The target was an NAD(P)-binding domain-containing protein from the Leotiomycetes, a class of fungi, and the sequence used may represent just one domain of it. Its binding site combined a cleft, lined by strands, helices and glycine-rich loops, with a neighboring acidic loop and several basic side chains on helices.

Target sequence: MLPIIGFFGATGGCAAACLAYCLREGYTCTALVRNADKLTKLLSAHDISASTIAAQLTVIVGNVKNAEDVRKTLFSNSGSCVDIVISGLGAAPTWKAGALVPSIDDPTVCTEATTLILSTLRAGLGDTPKQKPFIAVISTTGMSEHGRDIPLLYVPLYHWLLKVPHKDKKAMEELIIGAKDEGLIRDYCSVRATLLTDGEELGMGKIRAAVEGEDNLGEGAIGYTISRRDVGLWIFEEIVKKYQVGETTEEGRPVRGIARITY

The binder was a nanobody (VHH), and it started from this sequence: QVQLVESGGGLVQPGGSLRLSCAASGFIFKDYTMNWVRQPPGKGLEWVSDILSEPVDSTYVDSVEGRFTIIRDNDKKMVYLQMTSLKTEDTAVYYCAKDLGIAEVSLFEHEGQGTQVTVSS

A model of the two together, with the target as the first chain:
């Protein structure tokens, strides 16, 4: 039996690519989006037919800061929770007078949305839930506590420009880790990608991945860029396809923890 | 090194038209979403429009929807902004910007001097 997958931030390029893979391979999905037409256009560009969308995808048009919209994304009308949550949330730019670079319109969007997702799960799953979702979130490099995880040439840019997004993404990760520790979710993966391009999918053979703690301050998976299509592919192959409903063996398990991916 | 060079600005009357151009170099142009942003006098930068390379798709801020058209030419590494029905509130320095690609956060970099558009009767 295939897992059911709920998407937040589904019009983001990484999440849209992953969703397209899920739909192509017969998975049932829900997605919370602000603009259904944008999602449909993105999926059409990934060669997903209108009939496939109608059969397999439930689109919730709404706001990630609205509890009812989040609930409809996570739970079916019968009260069943999705098996996997994939969140590709991010903030839009805004500018202050005199700034050379944009500021973030919502500096805590990931933290706030994740808080609401987790509180919604707690309310809907009850005290001893039969099924707890696996949660994957899209994050970024430059946040490792195990040494340098970005190229040396990027260090000044990341330090100066990205403080606010990094703070929000780090707080989001801490919430997810805490949810695992308290038993609210089955497990998690924070997918820390390098700088994203809209380039062609190069395939799994070109993607380097390293899980923090496993490479022990390792130099593995330090790079400059990865395409959004390949981030979506990696999440599909390493998380969605490897998730097994009701399975307790370690064989074929999704990647867990803090994963760094790049070319 | 990323270089973005804007041109095509000028003085026009309300209702007029202009076409802005942006020449790009120093990166794999077809792999990045490109943007136009503008800075009105005494204000911060405003996002105007973006265009994806694949699928080719464009989005606009509400105030310019239906009046502005963003176009890209991946072979020539050019981005254009065709502006019609110009209004005085469109007066600004216009910048071409490359998406930075940070965790679905829409941040972008501009390196050019921009091009001045002045809409005045």
């Amino acid at each position: 039996m295939l897992p059911i997958i709920g998407f937040f931030g589904a019009t983001g390029g990484c999440a849209a690519a992953c969703l397209a893979y899920c739909l192509r391979e017969g998975y049932t999905c829900t997605a919370l989006v602000r603009n259904a037409d944008k999602l449909t256009k993105l999926l059409s560009a990934h060669d997903i037919s209108a009939s496939t969308i109608a059969a397999q995808l439930t689109v919730i048009v709404g706001n990630v800061k609205n509890a009812e919209d989040v609930r409809k994304t996570l739970f079916s009308n019968s009260g069943s929770c999705v098996d996997i949550v994939i969140s590709g949330l991010g903030a839009a730019p805004t500018w202050k007078a005199g700034a050379l670079v944009p500021s973030i319109d919502d500096p805590t969007v990931c933290t706030e949305a994740t808080t609401l997702i987790l509180s919604t799960l707690r309310a809907g799953l009850g005290d001893t839930p039969k099924q707890k979702p696996f949660i994957a979130v899209i994050s970024t490099t430059g946040m490792s506590e195990h040494g340098r995880d970005i190229p040396l040439l990027y260090v000044p840019l990341y330090h100066w420009l990205l403080k606010v997004p990094h703070k929000d993404k780090k707080a989001m990760e801490e919430l997810i880790i805490g949810a695992k520790d308290e038993g609210l979710i089955r497990d998690y993966c924070s997918v820390r990608a390098t700088l994203l391009t809209d380039g062609e999918e190069l395939g799994m053979g070109k993607i380097r991945a390293a899980v923090e703690g496993e490479d022990n301050l390792g130099e593995g998976a330090i790079g400059y860029t990865i395409s959004r299509r390949d981030v979506g592919l990696w999440i599909f192959e390493e998380i969605v396809k490897k998730y097994q409903v009701g399975e307790t063996t370690e064989e074929g398990r999704p990647v867990r923890g803090i994963a760094r991916i790049t070319y | 090194q990323v270089q973005l060079v804007e041109s095509g600005g000028g003085l026009v009357q309300p209702g007029g038209s202009l076409r802005l151009s942006c020449a790009a170099s120093g990166f794999i142009f077809k792999d990045y979403t490109m943007n136009w942003v503008r800075q009105p006098p005494g204000k911060g930068l405003e996002w105007v429009s973006d265009i994806l390379s694949e699928p080719v798709d464009s989005t606009y801020v509400d105030s310019v929807e239906g009046r502005f058209t963003i176009i890209r030419d991946n072979d020539k590494k050019m981005v254009y902004l065709q502006m019609t029905s110009l209004k005085t509130e469109d007066t600004a320095v216009y910048y071409c910007a490359k998406d930075l690609g940070i965790a679905e956060v829409s941040l972008f970099e501009h390196e050019g001097q921009g091009t001045q558009v002045t809409v005045s009767s």

Residues are numbered sequentially along each chain, not by an antibody scheme. Every structure and binding outcome described here was computed, not measured.

In the starting model, the binder's third complementarity-determining region (CDR3) reached into the cleft. Its Gly101 and Ser106 made backbone hydrogen bonds with target Leu196 and Ala91, while its Asp99 and Glu104 formed salt bridges with target Arg228. CDR1 held the acidic loop at target Asp198, and CDR2 lay against the helix bearing target Lys41 and Ala45. Each variant was compared with the best design up to that point, called the parent.

Ala103→Pro, in CDR3, was computed to be unfavorable. The parent's alanine rested against target Thr140, but the variant could not be placed reliably on the target, so there were no new contacts to interpret. Proline restricts the backbone and removes an amide hydrogen, though nothing showed whether either mattered here. The parent was retained.

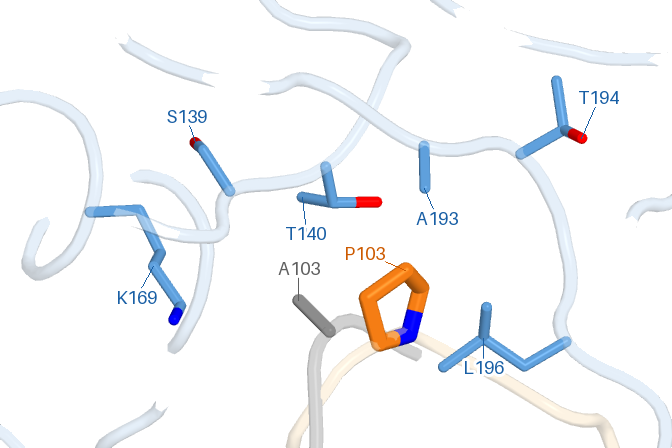
Ala103→Pro near target Thr140, Ala193 and Leu196, with the old side chain in gray, the new one in orange and target residues in blue. Dashes in these pictures mark polar contacts in a single prediction; the text counts only contacts that most of the models share.

Asp57→Val/Ala103→Pro, which paired the same proline with a CDR2 mutation, was computed to be favorable. Binder Asp57 had formed a salt bridge with target Lys41, and valine gave this up while still lying against the lysine, whose long hydrocarbon stem can suit a nonpolar neighbor. Pro103 kept the contact with target Thr140 and extended it to Ala193 and Leu196. Next door, binder Glu104 shifted its packing from target Gly12 to Ile138. Since proline alone had been unfavorable, valine evidently helped in its presence, but whether proline added anything remained unknown. Both mutations were carried forward.

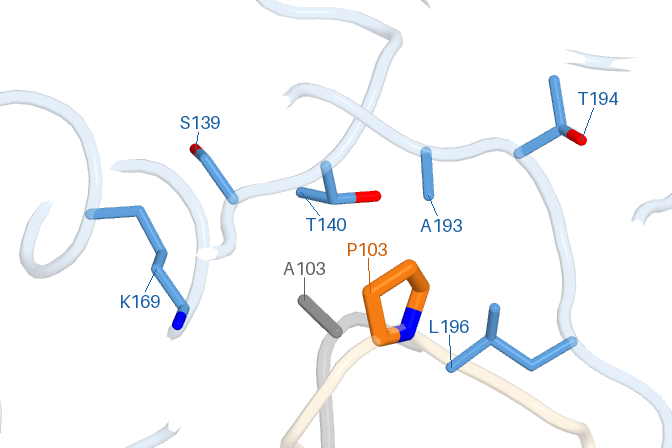
The Ala103→Pro mutation of this pair, with target Ser139, Thr140, Ala193 and Leu196.

Glu54→Asn, in CDR2, was expected to help. The glutamate had bonded to target Arg229 through its backbone. Asparagine also hydrogen-bonded to Arg229, packed against it and Asp198, and formed hydrogen bonds to the target backbone at Asp198 and Gly199. A neutral amide probably suited this acidic loop better than a carboxylate, which in the starting model had lain close to the like charge of target Glu200. This variant became the parent.

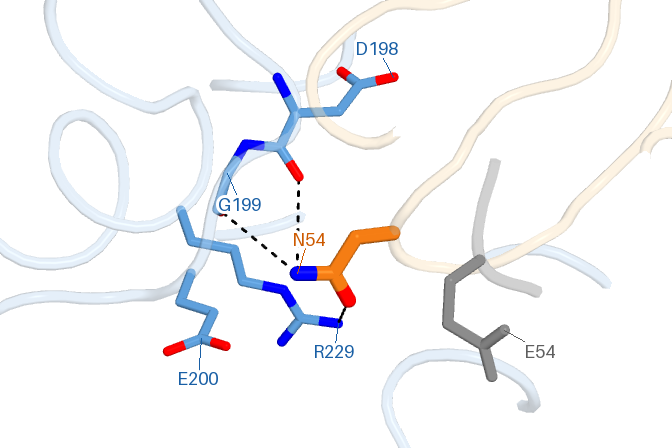
Glu54→Asn beside target Asp198, Gly199, Glu200 and Arg229.

Asp31→Lys/Thr33→Lys, both in CDR1, was expected to hurt. Position 31 kept its main-chain hydrogen bond with target Asp198. Position 33, however, lost the bonds that threonine had made to Asp198 through its backbone and hydroxyl, and the lysine sat near the positive charge of target Arg228. Binder Asn54 also lost its bond to the Asp198 backbone. The contacts pointed to Lys33 as the likelier cause, although it was not tested alone. An acidic loop need not welcome a lysine when an arginine stands beside it.

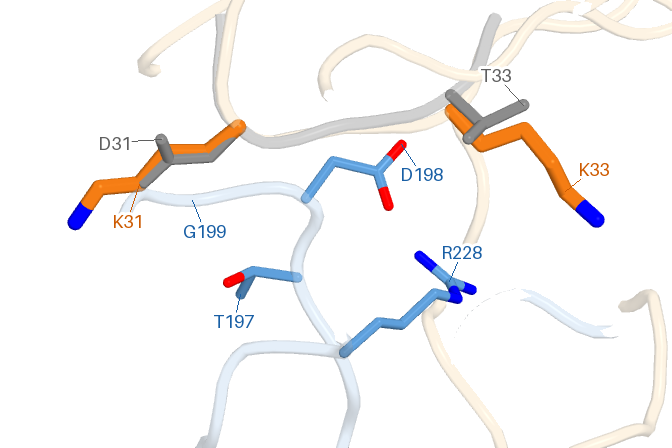
Asp31→Lys/Thr33→Lys with target Thr197, Asp198, Gly199 and Arg228.

Glu104→Asp, which shortened a CDR3 side chain, was computed to be unfavorable. Both residues made a backbone hydrogen bond with target Ala91, but only glutamate lay against target Gly88 and Ile138. Because the charge was unchanged, the result suggested that reach mattered in this part of the cleft. Glu104 stayed.

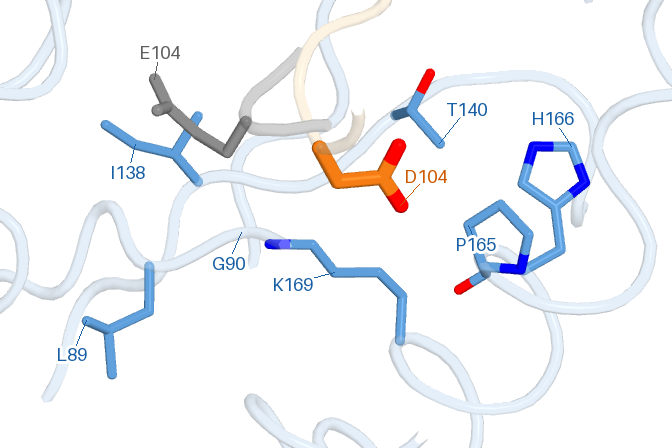
Glu104→Asp among target Leu89, Gly90, Ile138 and Lys169.

The CDR2 pair Ser53→Arg/Thr59→Asn was expected to hurt. The backbone of Ser53 had hydrogen-bonded to target Asp198, whereas arginine only grazed that residue. Position 59 exchanged packing against target Lys38 for a hydrogen bond to Lys41. Elsewhere, binder Ser58 gained a backbone bond to Lys41, and binder Asp31 met target Gly199. These gains apparently did not make up for the losses, but the cost could not be assigned to either mutation. Neither was kept.

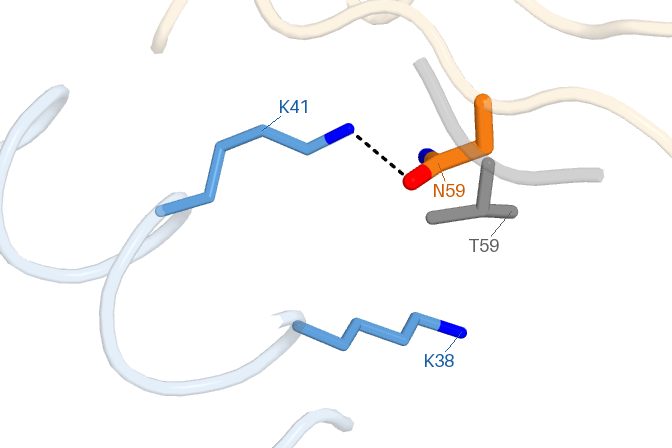
Thr59→Asn next to target Lys38 and Lys41.

Leu52→Thr, also in CDR2, was computed to be favorable. Leucine had made only glancing contact with target Leu42 and Asp198, and threonine merely brushed Asp198. Binder Asp31 gained contact with target Gly199, while binder Asn54 lost its packing against Asp198 and Arg229 and its hydrogen bond to the latter. The contacts did not explain the improvement. Thr52 passed into the new parent.

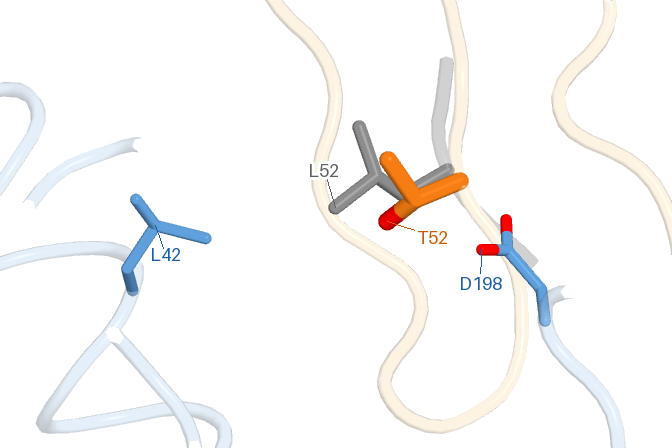
Leu52→Thr with target Leu42 and Asp198.

Glu104→Asp, tried on this new parent, was computed to be unfavorable. Aspartate preserved the backbone bond with target Ala91, touched Leu89 and formed a salt bridge with Lys169, and binder Leu107 gained contact with target Pro93. Yet the glutamate's packing against Gly88 and Ile138 was again missing. Fit within the cleft seemed to count for more than a new charge pair, and the parent stood.

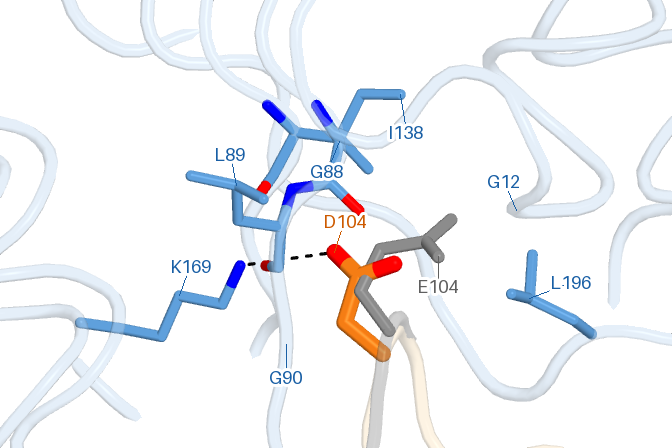
Glu104→Asp with target Gly88, Leu89, Ile138 and Lys169.

Asn54→Ile/Glu104→Ala was expected to hurt greatly. In the parent, Asn54 lay only loosely against the target's acidic loop and Arg229; isoleucine packed against Arg229 but offered no polar group. Alanine retained the backbone bond to target Ala91 and lost the contacts with Gly88 and Ile138. Binder Asp31 also moved its packing from target Gly199 to Thr197. An underfilled cleft and a hydrophobic residue in polar surroundings could both have contributed, and the pair was discarded.

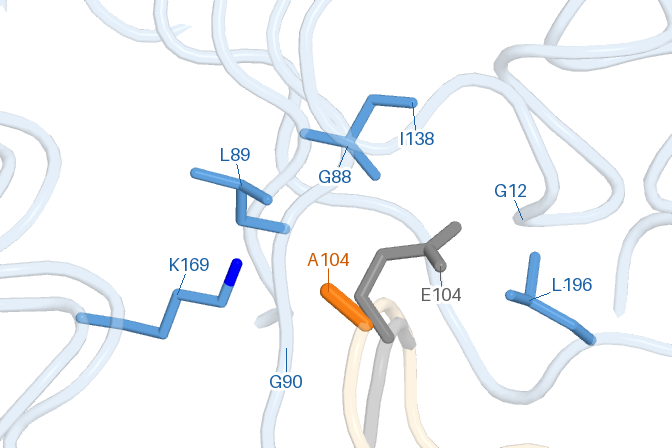
Glu104→Ala amid target Gly12, Gly88, Ile138 and Leu196.

Ser53→Thr, in CDR2, was computed to be roughly neutral. Threonine remained against target Asp198 but lacked the backbone hydrogen bond that serine had made to it. That bond therefore looked dispensable, which cautioned against blaming its loss alone for the earlier result with Arg53. The parent kept its serine.

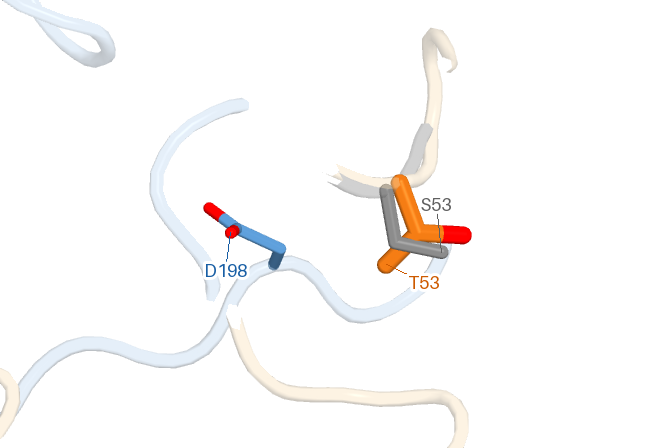
Ser53→Thr alongside target Asp198.

Glu104→Trp was expected to hurt. The backbone bond with target Ala91 survived, and the indole lay against target Thr140, Pro165, His166 and Lys169 instead of Gly88 and Ile138. A larger side chain thus found other surfaces without improving the design. As with the shorter replacements, the probable cost was leaving the spot that glutamate occupied, and the mutation was dropped.

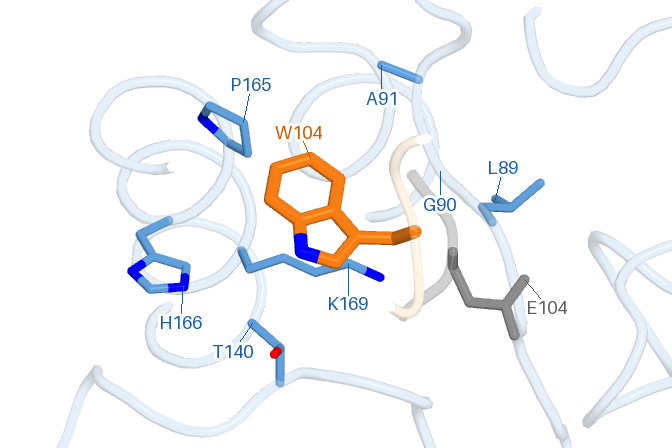
Glu104→Trp near target Thr140, Pro165, His166 and Lys169.

Asp31→Glu/Ile102→Tyr, spanning CDR1 and CDR3, was computed to be favorable. Glu31 reproduced the aspartate's contacts with target Asp198 and Gly199. Isoleucine had rested on target Leu162, whereas tyrosine also covered Thr140, Pro165 and His166, hydrogen-bonding to the backbone of the latter two and to the histidine side chain. Binder Pro103 gained contact with target Ser139 and a backbone bond to Lys169, binder Glu104 met target Cys14, and binder Val105 left target Pro165. A ring tipped with a hydroxyl suits a surface offering both nonpolar and polar groups, so tyrosine was the more plausible contributor, though no variant isolated it. Both mutations entered the parent.

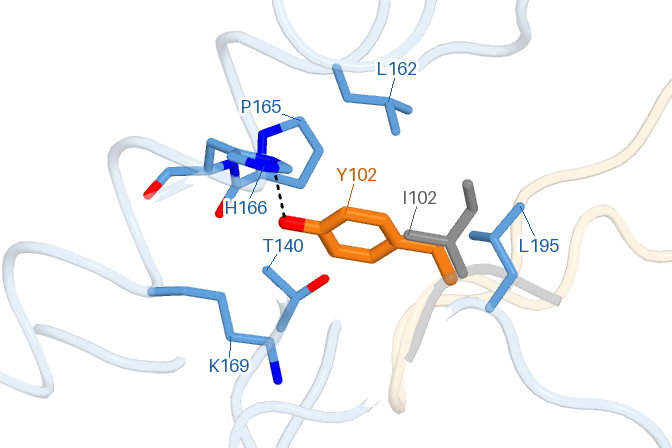
Ile102→Tyr with target Thr140, Leu162, Pro165 and His166.

Phe108→Leu, further along CDR3, was expected to make little difference. Phenylalanine had lain against target Pro93 and Trp95, and leucine reached only Pro93. Meanwhile, binder Tyr102 gained contact with target Lys169. Either the aromatic contact with Trp95 contributed little or its loss was offset. Phe108 remained.

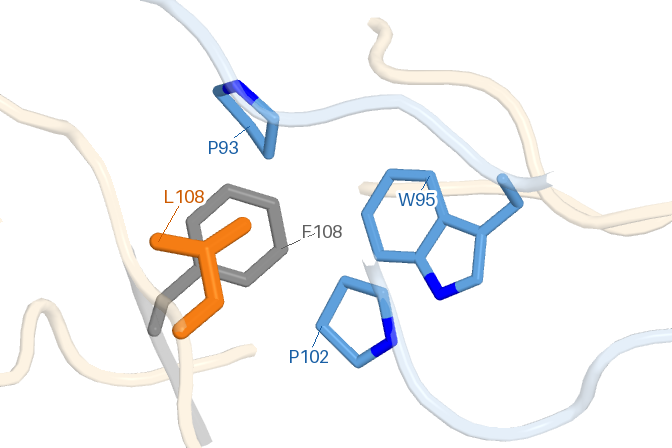
Phe108→Leu beside target Pro93, Trp95 and Pro102.

Glu31→Asp/Glu104→Gly was computed to be unfavorable. Restoring aspartate left the contacts of position 31 unchanged. Glycine made backbone hydrogen bonds with target Gly90 and Ala91, but had no side chain to replace the packing against Cys14, Gly88 and Ile138. Binder Ser58 and Pro103 lost their bonds to target Lys41 and Lys169, respectively, and binder Asn54 switched from the backbone of target Gly199 to that of Asp198. A cost at position 104 would fit the other variants there, although a role for position 31 could not be excluded. The parent was unchanged.

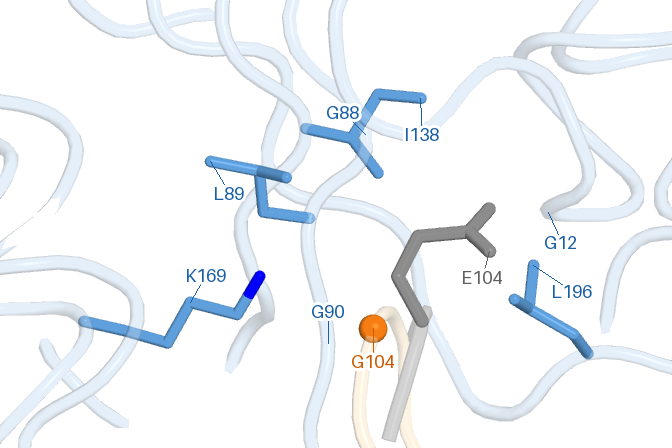
Glu104→Gly among target Gly88, Leu89, Gly90 and Ile138.

For Thr33→Ser/His110→Gly, the computed effect was negligible. Serine preserved the threonine's backbone and side-chain hydrogen bonds to target Asp198, suggesting that the hydroxyl mattered more than the methyl group. Position 110, at the end of CDR3, had no lasting contact with the target as either residue. Binder Ser58 lost its bond to target Lys41 without evident cost. Neither mutation was adopted.

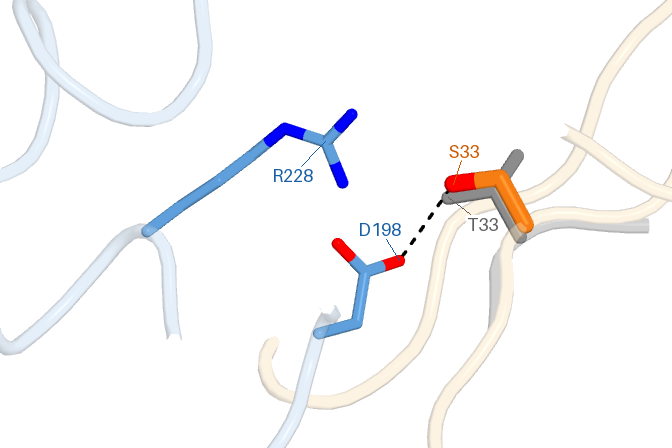
Thr33→Ser with target Asp198 and Arg228.

The best design overall carried Asp31→Glu/Leu52→Thr/Glu54→Asn/Asp57→Val/Ile102→Tyr/Ala103→Pro. It was computed to be far more favorable than the start, and its interface was predicted with confidence.

Final sequence: QVQLVESGGGLVQPGGSLRLSCAASGFIFKEYTMNWVRQPPGKGLEWVSDITSNPVVSTYVDSVEGRFTIIRDNDKKMVYLQMTSLKTEDTAVYYCAKDLGYPEVSLFEHEGQGTQVTVSS

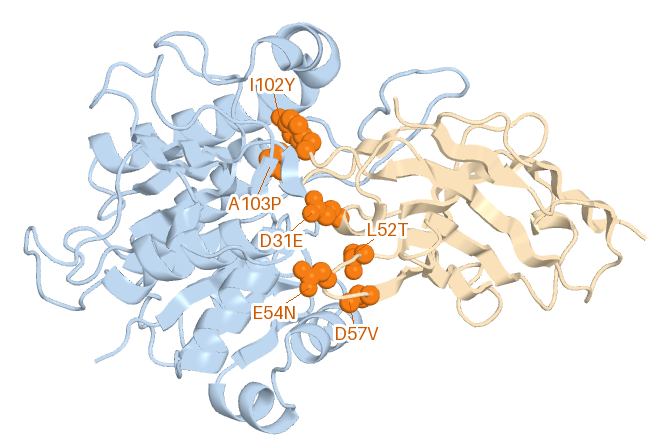
The whole final complex, with the target in pale blue, the binder in pale orange and the side chains that differ from the start as orange spheres.

Taken together, the predictions favored a binder whose CDR3 fitted the cleft closely while CDR1 and CDR2 hydrogen-bonded to the acidic loop. In CDR3, that meant tyrosine at 102 against target Pro165 and His166, and glutamate at 104 against Gly88 and Ile138. The Asp99 salt bridge to target Arg228 and the backbone bonds of binder Gly101 and Ser106 were present at both start and finish, but those positions were never varied. Around target Asp198, the preferred binder residues were compact, neutral and polar: threonine or serine at 33 and 53, threonine at 52 and asparagine at 54. Valine at 57 was favored in company with proline at 103, while position 108 accepted phenylalanine or leucine. The predictions argued against shortening or enlarging Glu104, against an acid at 54, and, less certainly because they came in paired mutations, against long basic side chains at 33 and 53.